Engineer: The target is an ECF sigma factor, or possibly one domain of it: MAALCKSGYTMDTQHKAIRALLSSMAPTRAEEAVRRVGLPSDEETAVLAVDVHGRSCLQVAEQLYVSVDTVKRLRRSAYQKLQDEIYTTR

The starting binder is a 118-residue nanobody: EVQLVESGGRLVRTGGSLRLSCAASGSISSLDHVGWFRQAPGKEREVVALINGEGGSTWHADFVKGRFTISRDNAKNTVYLQMNSLKPEDTAVYYCAAFDLATNPRYWGQGTQVTVSS

Folding the sequences together gives this model.
């Protein structure tokens, strides 16, 4: 079962839209889109692992040597940056 | 390059219906997605609905689910937003946007005003 990374946390509407977008793309294109944003290394790792490649929050927490809660915060921070990069008119 | 022109925004009463149109100058099927966004005065722009350019799959924000439906007509190269059961909180400028995320072009229309009176 890929990722119950959201236990107890409800993503806001714009973050849900970003996830829907990434999941509707071919994995290679989703990865290109994420990498183009230039996220901090740990945020990029978390989003690619969980949202593009379907790894669990626990697997990512182990990879990054952080708590599961930290992985959730990294993902939330990454989604805010993705939203700003993708949907701003600038 | 894609150019987008929204139309159809107007004043309607609570409970009414309205259909917005987004006419595109380039093929929308070659983009990763097209979407409707809205921005009320003093608020941040928020996503309302998305449609995948290739496969036509759709996504709708929870606050409009069951009331709004995004669709497209490839022959007319146009994306629509059917808005039913309108509420005063739906009052906003509605924007059409199109994205090719792999190459990162972003195309926004100028917006169309929707006003819902009580």
């Amino acid at each position: 079962m890929a990722a119950l990374c959201k236990s107890g946390y409800t993503m806001d509407t714009q973050h849900k839209a970003i996830r829907a977008l990434l999941s509707s793309m071919a994995p290679t294109r989703a990865e290109e889109a994420v990498r183009r944003v230039g996220l901090p290394s740990d945020e990029e790792t978390a989003v690619l692992a969980v949202d593009v490649h379907g790894r669990s929050c626990l697997q990512v927490a182990e990879q990054l040597y952080v708590s599961v809660d930290t992985v959730k915060r990294l993902r939330r921070s990454a989604y805010q940056k993705l939203q700003d990069e993708i949907y701003t008119t600038r | 390059e894609v150019q987008l022109v929204e139309s159809g925004g107007r004043l309607v009463r609570t409970g009414g219906s309205l259909r917005l149109s987004c006419a595109a100058s380039g093929s929308i099927s070659s983009l990763d997605h097209v979407g409707w966004f809205r921005q009320a005065p003093g608020k941040e722009r928020e996503v309302v609905a998305l449609i995948n350019g290739e496969g036509g799959s759709t996504w709708h924000a929870d606050f409009v689910k069951g009331r709004f439906t995004i669709s497209r007509d490839n022959a007319k190269n146009t994306v629509y937003l059917q808005m039913n059961s309108l509420k005063p909180e739906d009052t906003a400028v509605y924007y059409c946007a199109a994205f090719d995320l792999a190459t990162n072009p972003r195309y926004w229309g100028q917006g169309t005003q929707v006003t819902v009176s009580s």

Where do they meet?

Analyst: On a mostly helical surface of the target. All structures and binding changes here are computed, not measured. Numbering runs sequentially along each chain, without an antibody scheme.

The binder's CDR3 loop sets F99 against target I86 and Y87, and L101 among target L21, M25, A33 and I86. In CDR2, L50 and W59 lie on the helix around target A17. Binder D32 and D100 form salt bridges with target R29, and several framework residues also touch the target.

Engineer: Take the best design so far as the parent sequence for each mutant. What does N104L+R106Q do to target engagement?

Analyst: Probably nothing: predicted binding is about the same, and the parent sequence stays. In CDR3, position 104 trades a hydrogen bond to target E85 for packing against it. Q106 loses arginine's salt bridge to E85 but hydrogen-bonds to the target backbone at E85 and I86. That charge pair seems dispensable in this combination.

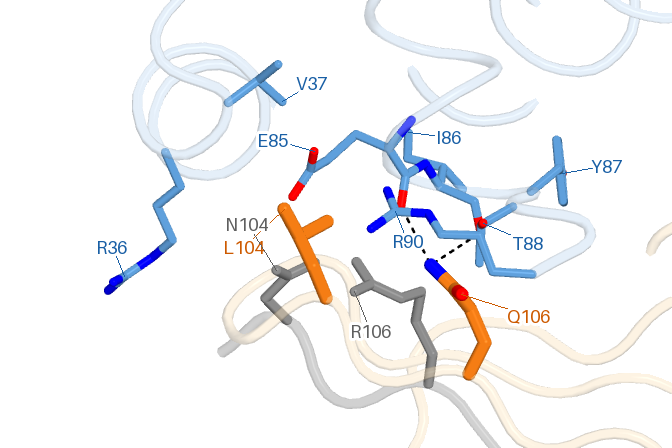
N104L+R106Q near target E85 and I86, with old side chains gray, new ones orange and target residues blue. Dashes in these pictures mark polar contacts in a single prediction; the description keeps to bonds found in a majority of the models.

Engineer: True or false: F99L+L101P binds less tightly than the parent sequence.

Analyst: True, it is predicted to bind far less tightly and is dropped. The original CDR3 residues cover the hydrophobic patch around target L21, I86 and Y87, whereas the mutant has no reliable placement. Losing the aromatic ring or constraining the loop with proline could each be responsible.

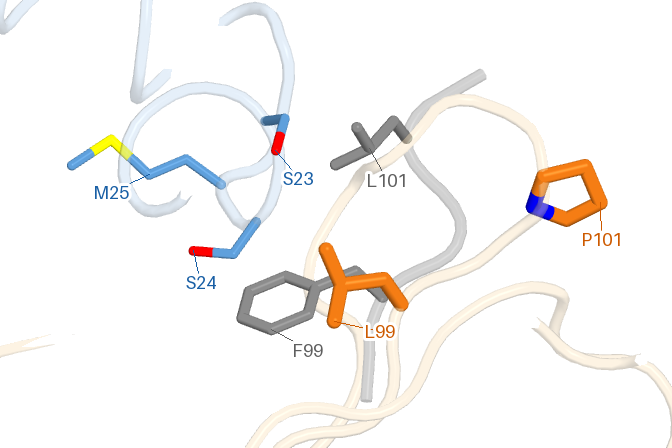
F99L+L101P, shown with target S23, S24 and M25.

Engineer: Does N52Y+F99Y still hold onto the target as well as before?

Analyst: No, its predicted hold is far weaker, so it is discarded. N52 in CDR2 normally hydrogen-bonds to the backbone of target S24, and F99 rests on target I86 and Y87. The mutant's position is too uncertain to read contacts from. Bulk at 52 or a buried hydroxyl at 99 might be the trouble.

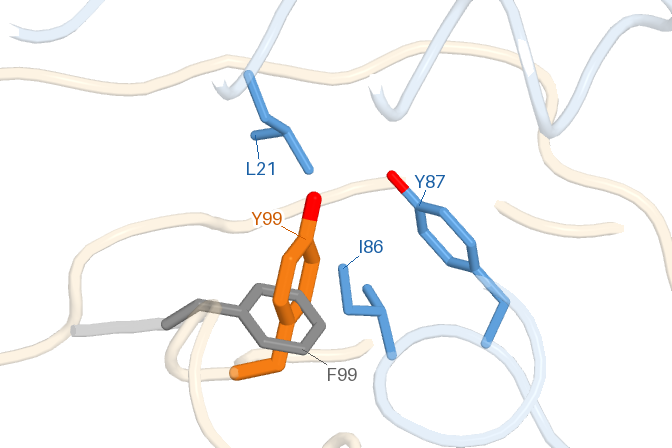
F99Y beside target L21, I86 and Y87.

Engineer: For binding, is L50F+R106K an upgrade or a downgrade?

Analyst: Neither; the prediction is a sideways move, and the parent sequence stands. In CDR2, leucine touches target A17, while phenylalanine also reaches A20 and L21. Binder K106 keeps the hydrogen bond to the backbone of target E85 but loses the salt bridge. A gain and a loss may be cancelling.

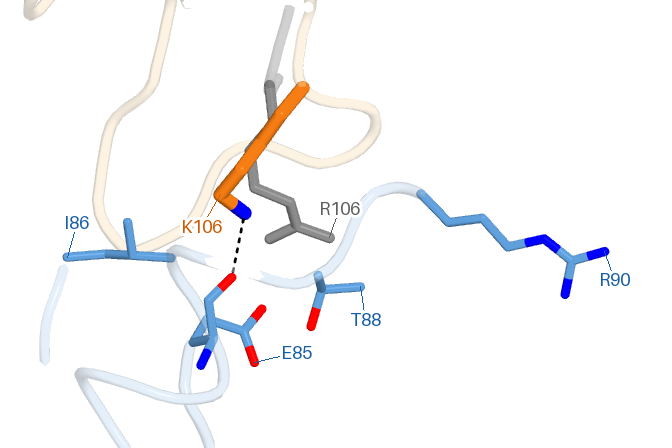
R106K with target E85, I86, T88 and R90.

Engineer: Predict the consequence of L50V for target engagement.

Analyst: Probably much weaker engagement, so leucine stays. L50 lies against target A17, but with valine no dependable binding arrangement emerges. A shorter side chain that branches next to the backbone may be unable to reach the helix.

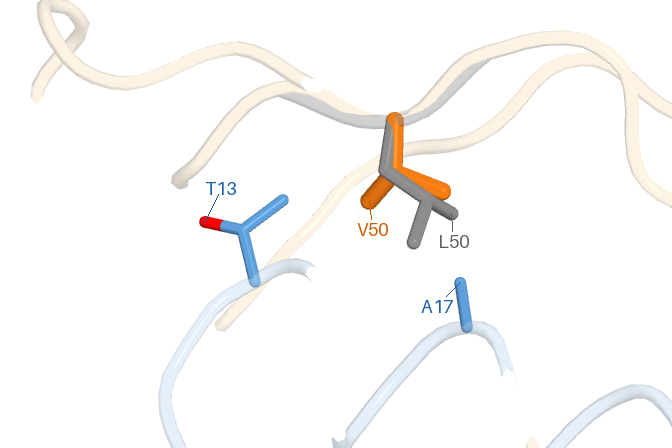
L50V, shown with target T13 and A17.

Engineer: True or false: T103R loosens binding.

Analyst: False; computed binding is roughly equal, and the mutation is not kept. T103 in CDR3 has a backbone hydrogen bond to target R36. Arginine finds no lasting partner, and binder N104 loses its bond to target E85. Those polar contacts appear to contribute little.

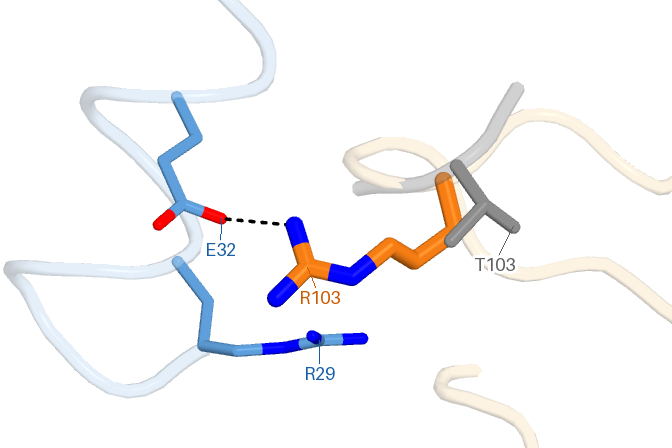
T103R with target R29 and E32.

Engineer: Does the A102V mutant hold on as well as the parent sequence?

Analyst: Yes, and it is predicted to hold better, so it becomes the parent sequence. The CDR3 alanine only grazes target R29, E32 and R36, while valine sits against R29, E32 and A33. Its extra methyl groups plausibly fill a gap, since even charged side chains offer carbon stems to lean on. The gain comes despite binder F63 losing contact with target T13.

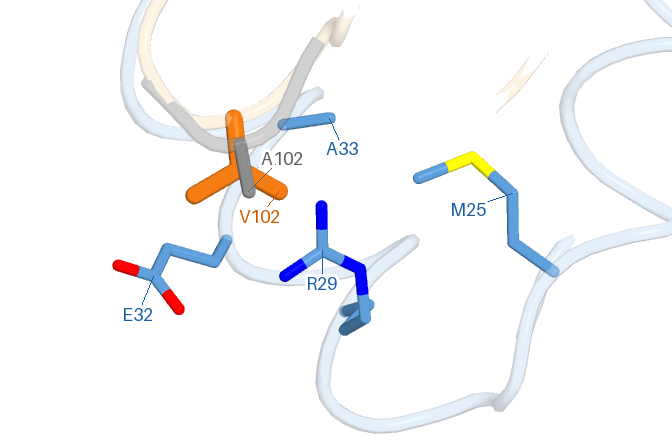
A102V with target M25, R29, E32 and A33.

Engineer: Is H33F an upgrade or a downgrade?

Analyst: Neither, as modelled, so the parent sequence is unchanged. In CDR1, histidine touches target L21 and hydrogen-bonds to S24. Phenylalanine gives up that bond and lies against target L21, S24 and M25, apparently an even exchange of polar for nonpolar contact.

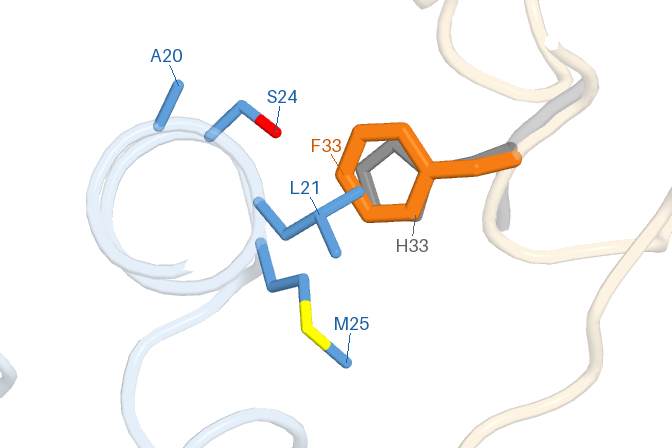
H33F with target A20, L21, S24 and M25.

Engineer: What should L101V+N104L do to engagement?

Analyst: It is expected to weaken it, and the pair is dropped. L101 nestles among target L21, M25 and I86, but valine merely brushes R29. Binder 104 shifts from target R36 to E85 and I86, and binder L50 leaves target A17. The new packing does not seem to repay what is lost.

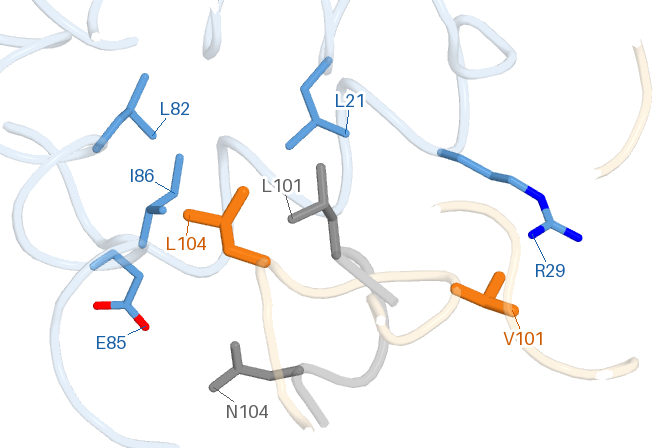
L101V+N104L with target L21, R29, E85 and I86.

Engineer: True or false: L101V alone binds less tightly than the parent sequence.

Analyst: True, predicted binding is weaker, and leucine stays. Valine touches target M25 and A33 but no longer reaches L21 or I86. This mutation is costly without N104L, which suggests that position 101 needs enough length to span the patch as well as hydrophobic character.

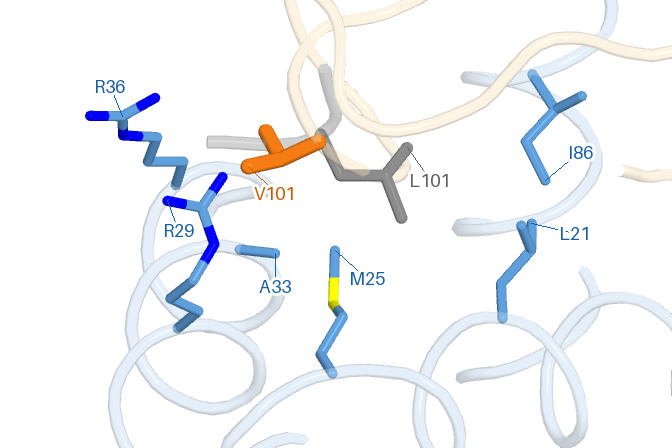
L101V with target L21, M25, A33 and I86.

Engineer: Does H33F+G55N keep its hold on the target?

Analyst: Yes, and the computed hold is better, making this the parent sequence. F33 touches target L21 and M25, giving up histidine's bond to S24. In CDR2, G55 has no stable contact, whereas N55 hydrogen-bonds to the backbone of target S24, and binder N52 gains a bond to that serine too. Since H33F alone is neutral, G55N likely makes the difference, though it may need F33 alongside it.

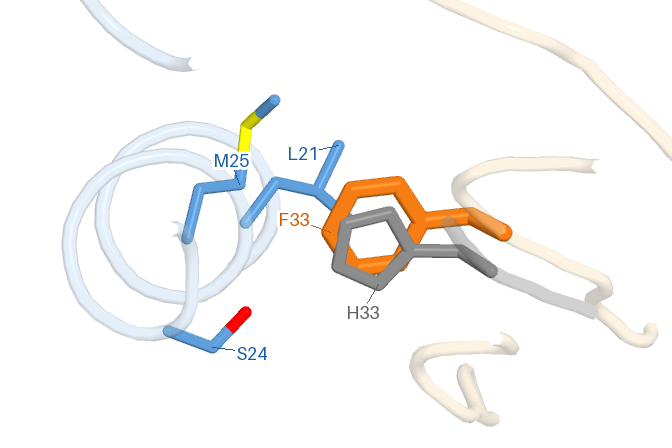
H33F with target L21, S24 and M25.

Engineer: Upgrade or downgrade: L50I+L101Y?

Analyst: A large predicted downgrade, and it is discarded. The nanobody docks differently. Its residue 50 moves from target A17 and L21 to T13, K16 and A17, while its residue 101 abandons target M25, A33 and I86 for K6 and S7. Tyrosine may be too large for the original site, or isoleucine's branching may fit poorly at 50, as valine's might.

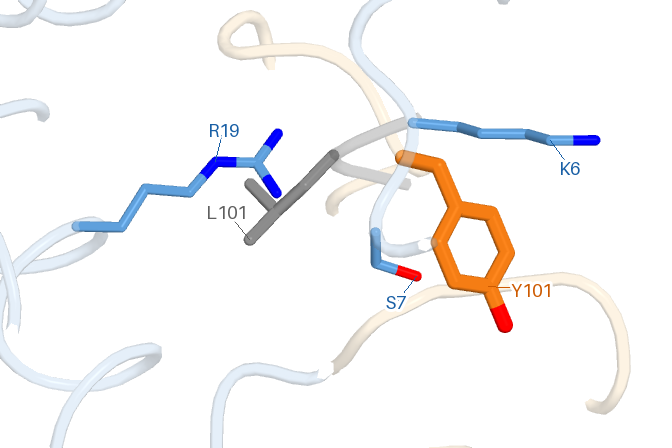
L101Y, shown with target K6, S7 and R19.

Engineer: Predict how F33M+L101Y affects engagement.

Analyst: Probably far weaker engagement, so neither mutation is kept. F33 and L101 together cover target L21, M25, A33 and I86, and the mutant cannot be placed with any certainty. L101Y is the common suspect in this pair and the previous one, but neither isolates it.

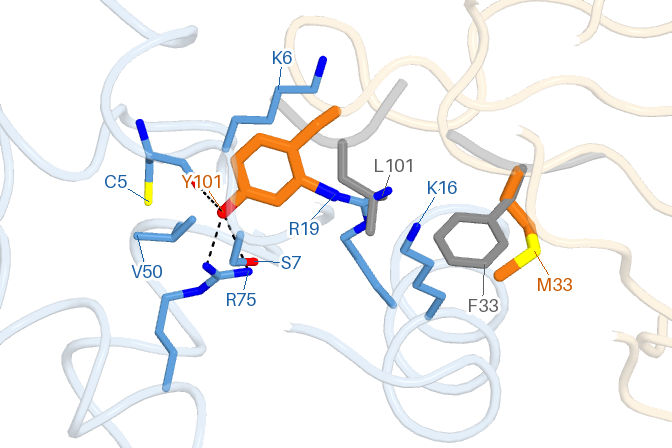
F33M+L101Y, shown with target K6, S7, K16 and R19.

Engineer: True or false: L50F+P105R weakens binding.

Analyst: False; it is predicted to bind far more tightly and becomes the parent sequence. Binder 50 moves from target A17 and L21 to A20 and L21, where a broad ring may sit well against the helix. In CDR3, neither proline nor arginine at 105 makes lasting contact. Elsewhere, binder D32 replaces F33 against target M25, and binder N52 settles onto target S24.

The contacts do not fully explain so large a gain. L50F also appears in the neutral pair with R106K, and removing proline could alter the loop, so the credit stays with the pair.

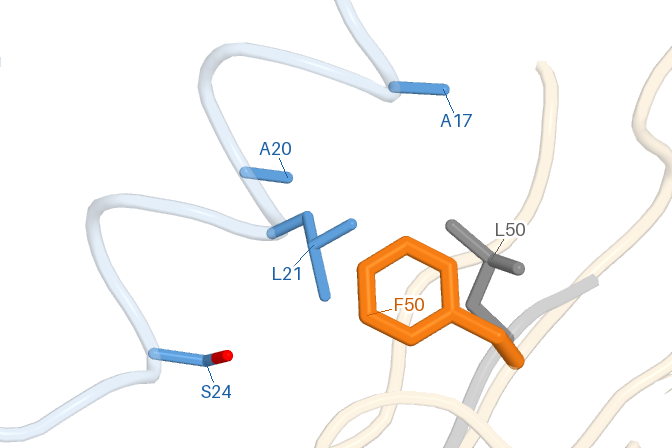
L50F with target A17, A20, L21 and S24.

Engineer: Does S57Q hold on as well as before?

Analyst: Yes, just as well by prediction, and the parent sequence stays. The CDR2 serine skims target S24, and the longer glutamine rests against it. Extra contact with a residue already held by binder N52 and N55 seems to add little.

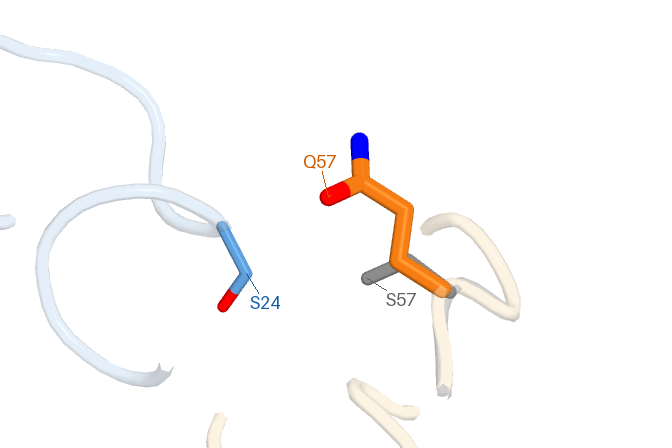
S57Q beside target S24.

Engineer: Is F50L+L101I an upgrade or a downgrade for binding?

Analyst: A steep downgrade in the prediction, so it is set aside. Leucine at 50 keeps target L21 but loses A20. Isoleucine at 101 keeps target A33 and I86 and adds a backbone hydrogen bond to R36, but loses L21 and M25. Both mutations thin the packing around the same stretch of target, and either could carry the cost.

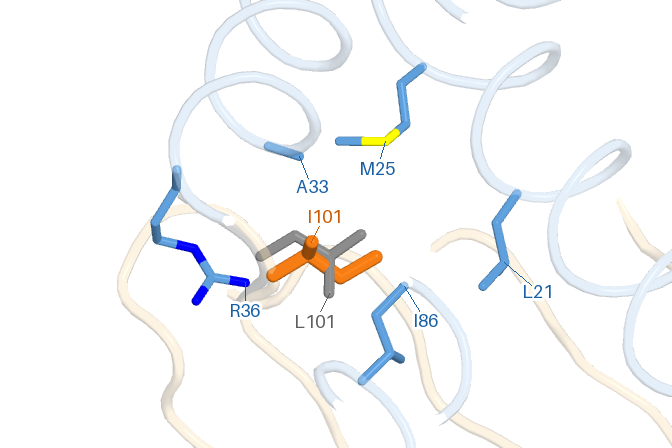
L101I with target L21, M25, A33, R36 and I86.

Engineer: What is the consequence of L101N for engagement?

Analyst: Predicted engagement is far weaker, and leucine remains. The binder adopts another orientation, with asparagine only glancing off target K16 and R19, away from leucine's place among L21, M25, A33 and I86. The two side chains are similar in size, so a polar amide probably does not suit that oily patch.

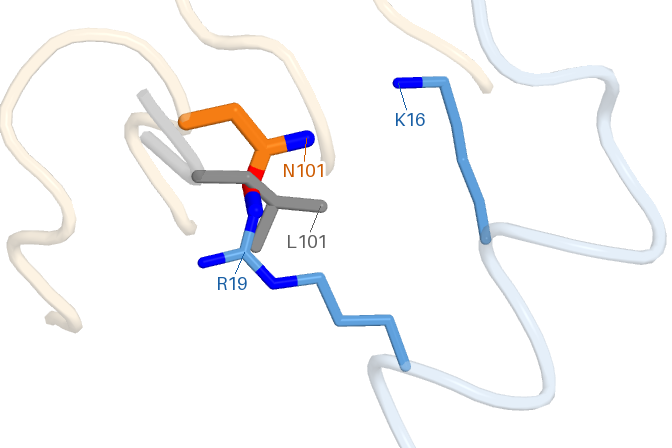
L101N, shown with target K16 and R19.

Engineer: True or false: N52S+W59S binds less tightly.

Analyst: True, modelled binding is weaker, and the pair is dropped. W59 spreads across target T13, K16, A17 and A20, while serine scarcely reaches A20. Binder S52 still hydrogen-bonds to target S24 but loses asparagine's backbone bond and packing there. Both CDR2 positions give up contact, so their effects cannot be separated.

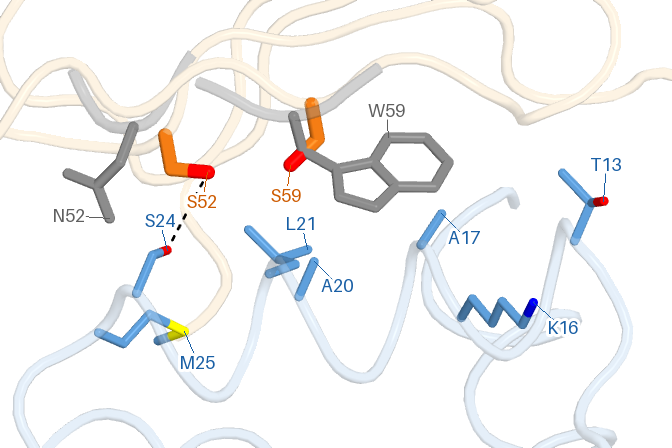
N52S+W59S with target T13, K16, A17, A20 and S24.

Engineer: Does F33A+R106K hold the target as well as the parent sequence does?

Analyst: No, it is expected to hold less well and is not kept. Alanine at 33 hardly reaches target L21, where the ring rests. K106 retains the hydrogen bond to the backbone of target E85 but loses the salt bridge. Other pairs lose that bridge with no net cost, which casts suspicion on F33A without isolating it.

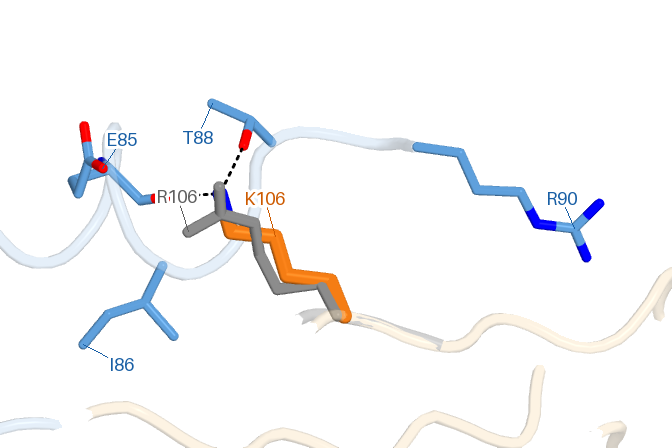
R106K with target E85, I86, T88 and R90.

Engineer: Which design comes out best overall?

Analyst: The one carrying H33F+L50F+G55N+A102V+P105R. It is predicted to bind far better than the starting nanobody, with a confidently modelled interface. Its sequence is: EVQLVESGGRLVRTGGSLRLSCAASGSISSLDFVGWFRQAPGKEREVVAFINGENGSTWHADFVKGRFTISRDNAKNTVYLQMNSLKPEDTAVYYCAAFDLVTNRRYWGQGTQVTVSS

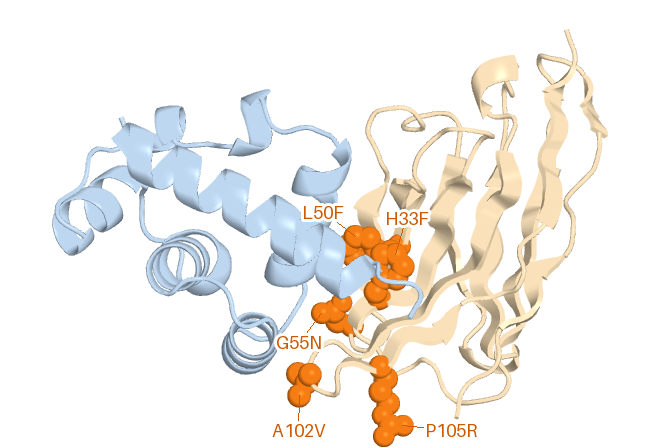
The final complex, with the target pale blue, the binder pale orange and side chains that differ from the start as orange spheres.

Engineer: What does this target want from a binder?

Analyst: The predictions favor well-fitted hydrophobic side chains with polar contacts around them. The clearest preference is leucine at binder 101, spanning target L21, M25, A33 and I86, with valine at 102 against target R29 and E32. The favored design also has aromatic rings at 33, 50 and 59 along the helix bearing target A20 and L21, F99 on target I86 and Y87, and asparagines at 52 and 55 bonding to target S24. Support for those comes mostly from paired mutations, and F50 is best kept with its partner R105.

Binder D32 and D100 pair with target R29, and framework F37 and W108 cover target Y87, though no mutant probes them. Binder 57 and 103 tolerate the substitutions tried, and 104 and 106 seem to allow some change. The predictions disfavor shortening L101 or making it polar, placing valine at 50, and combinations that strip the rings from 33, 59 or 99.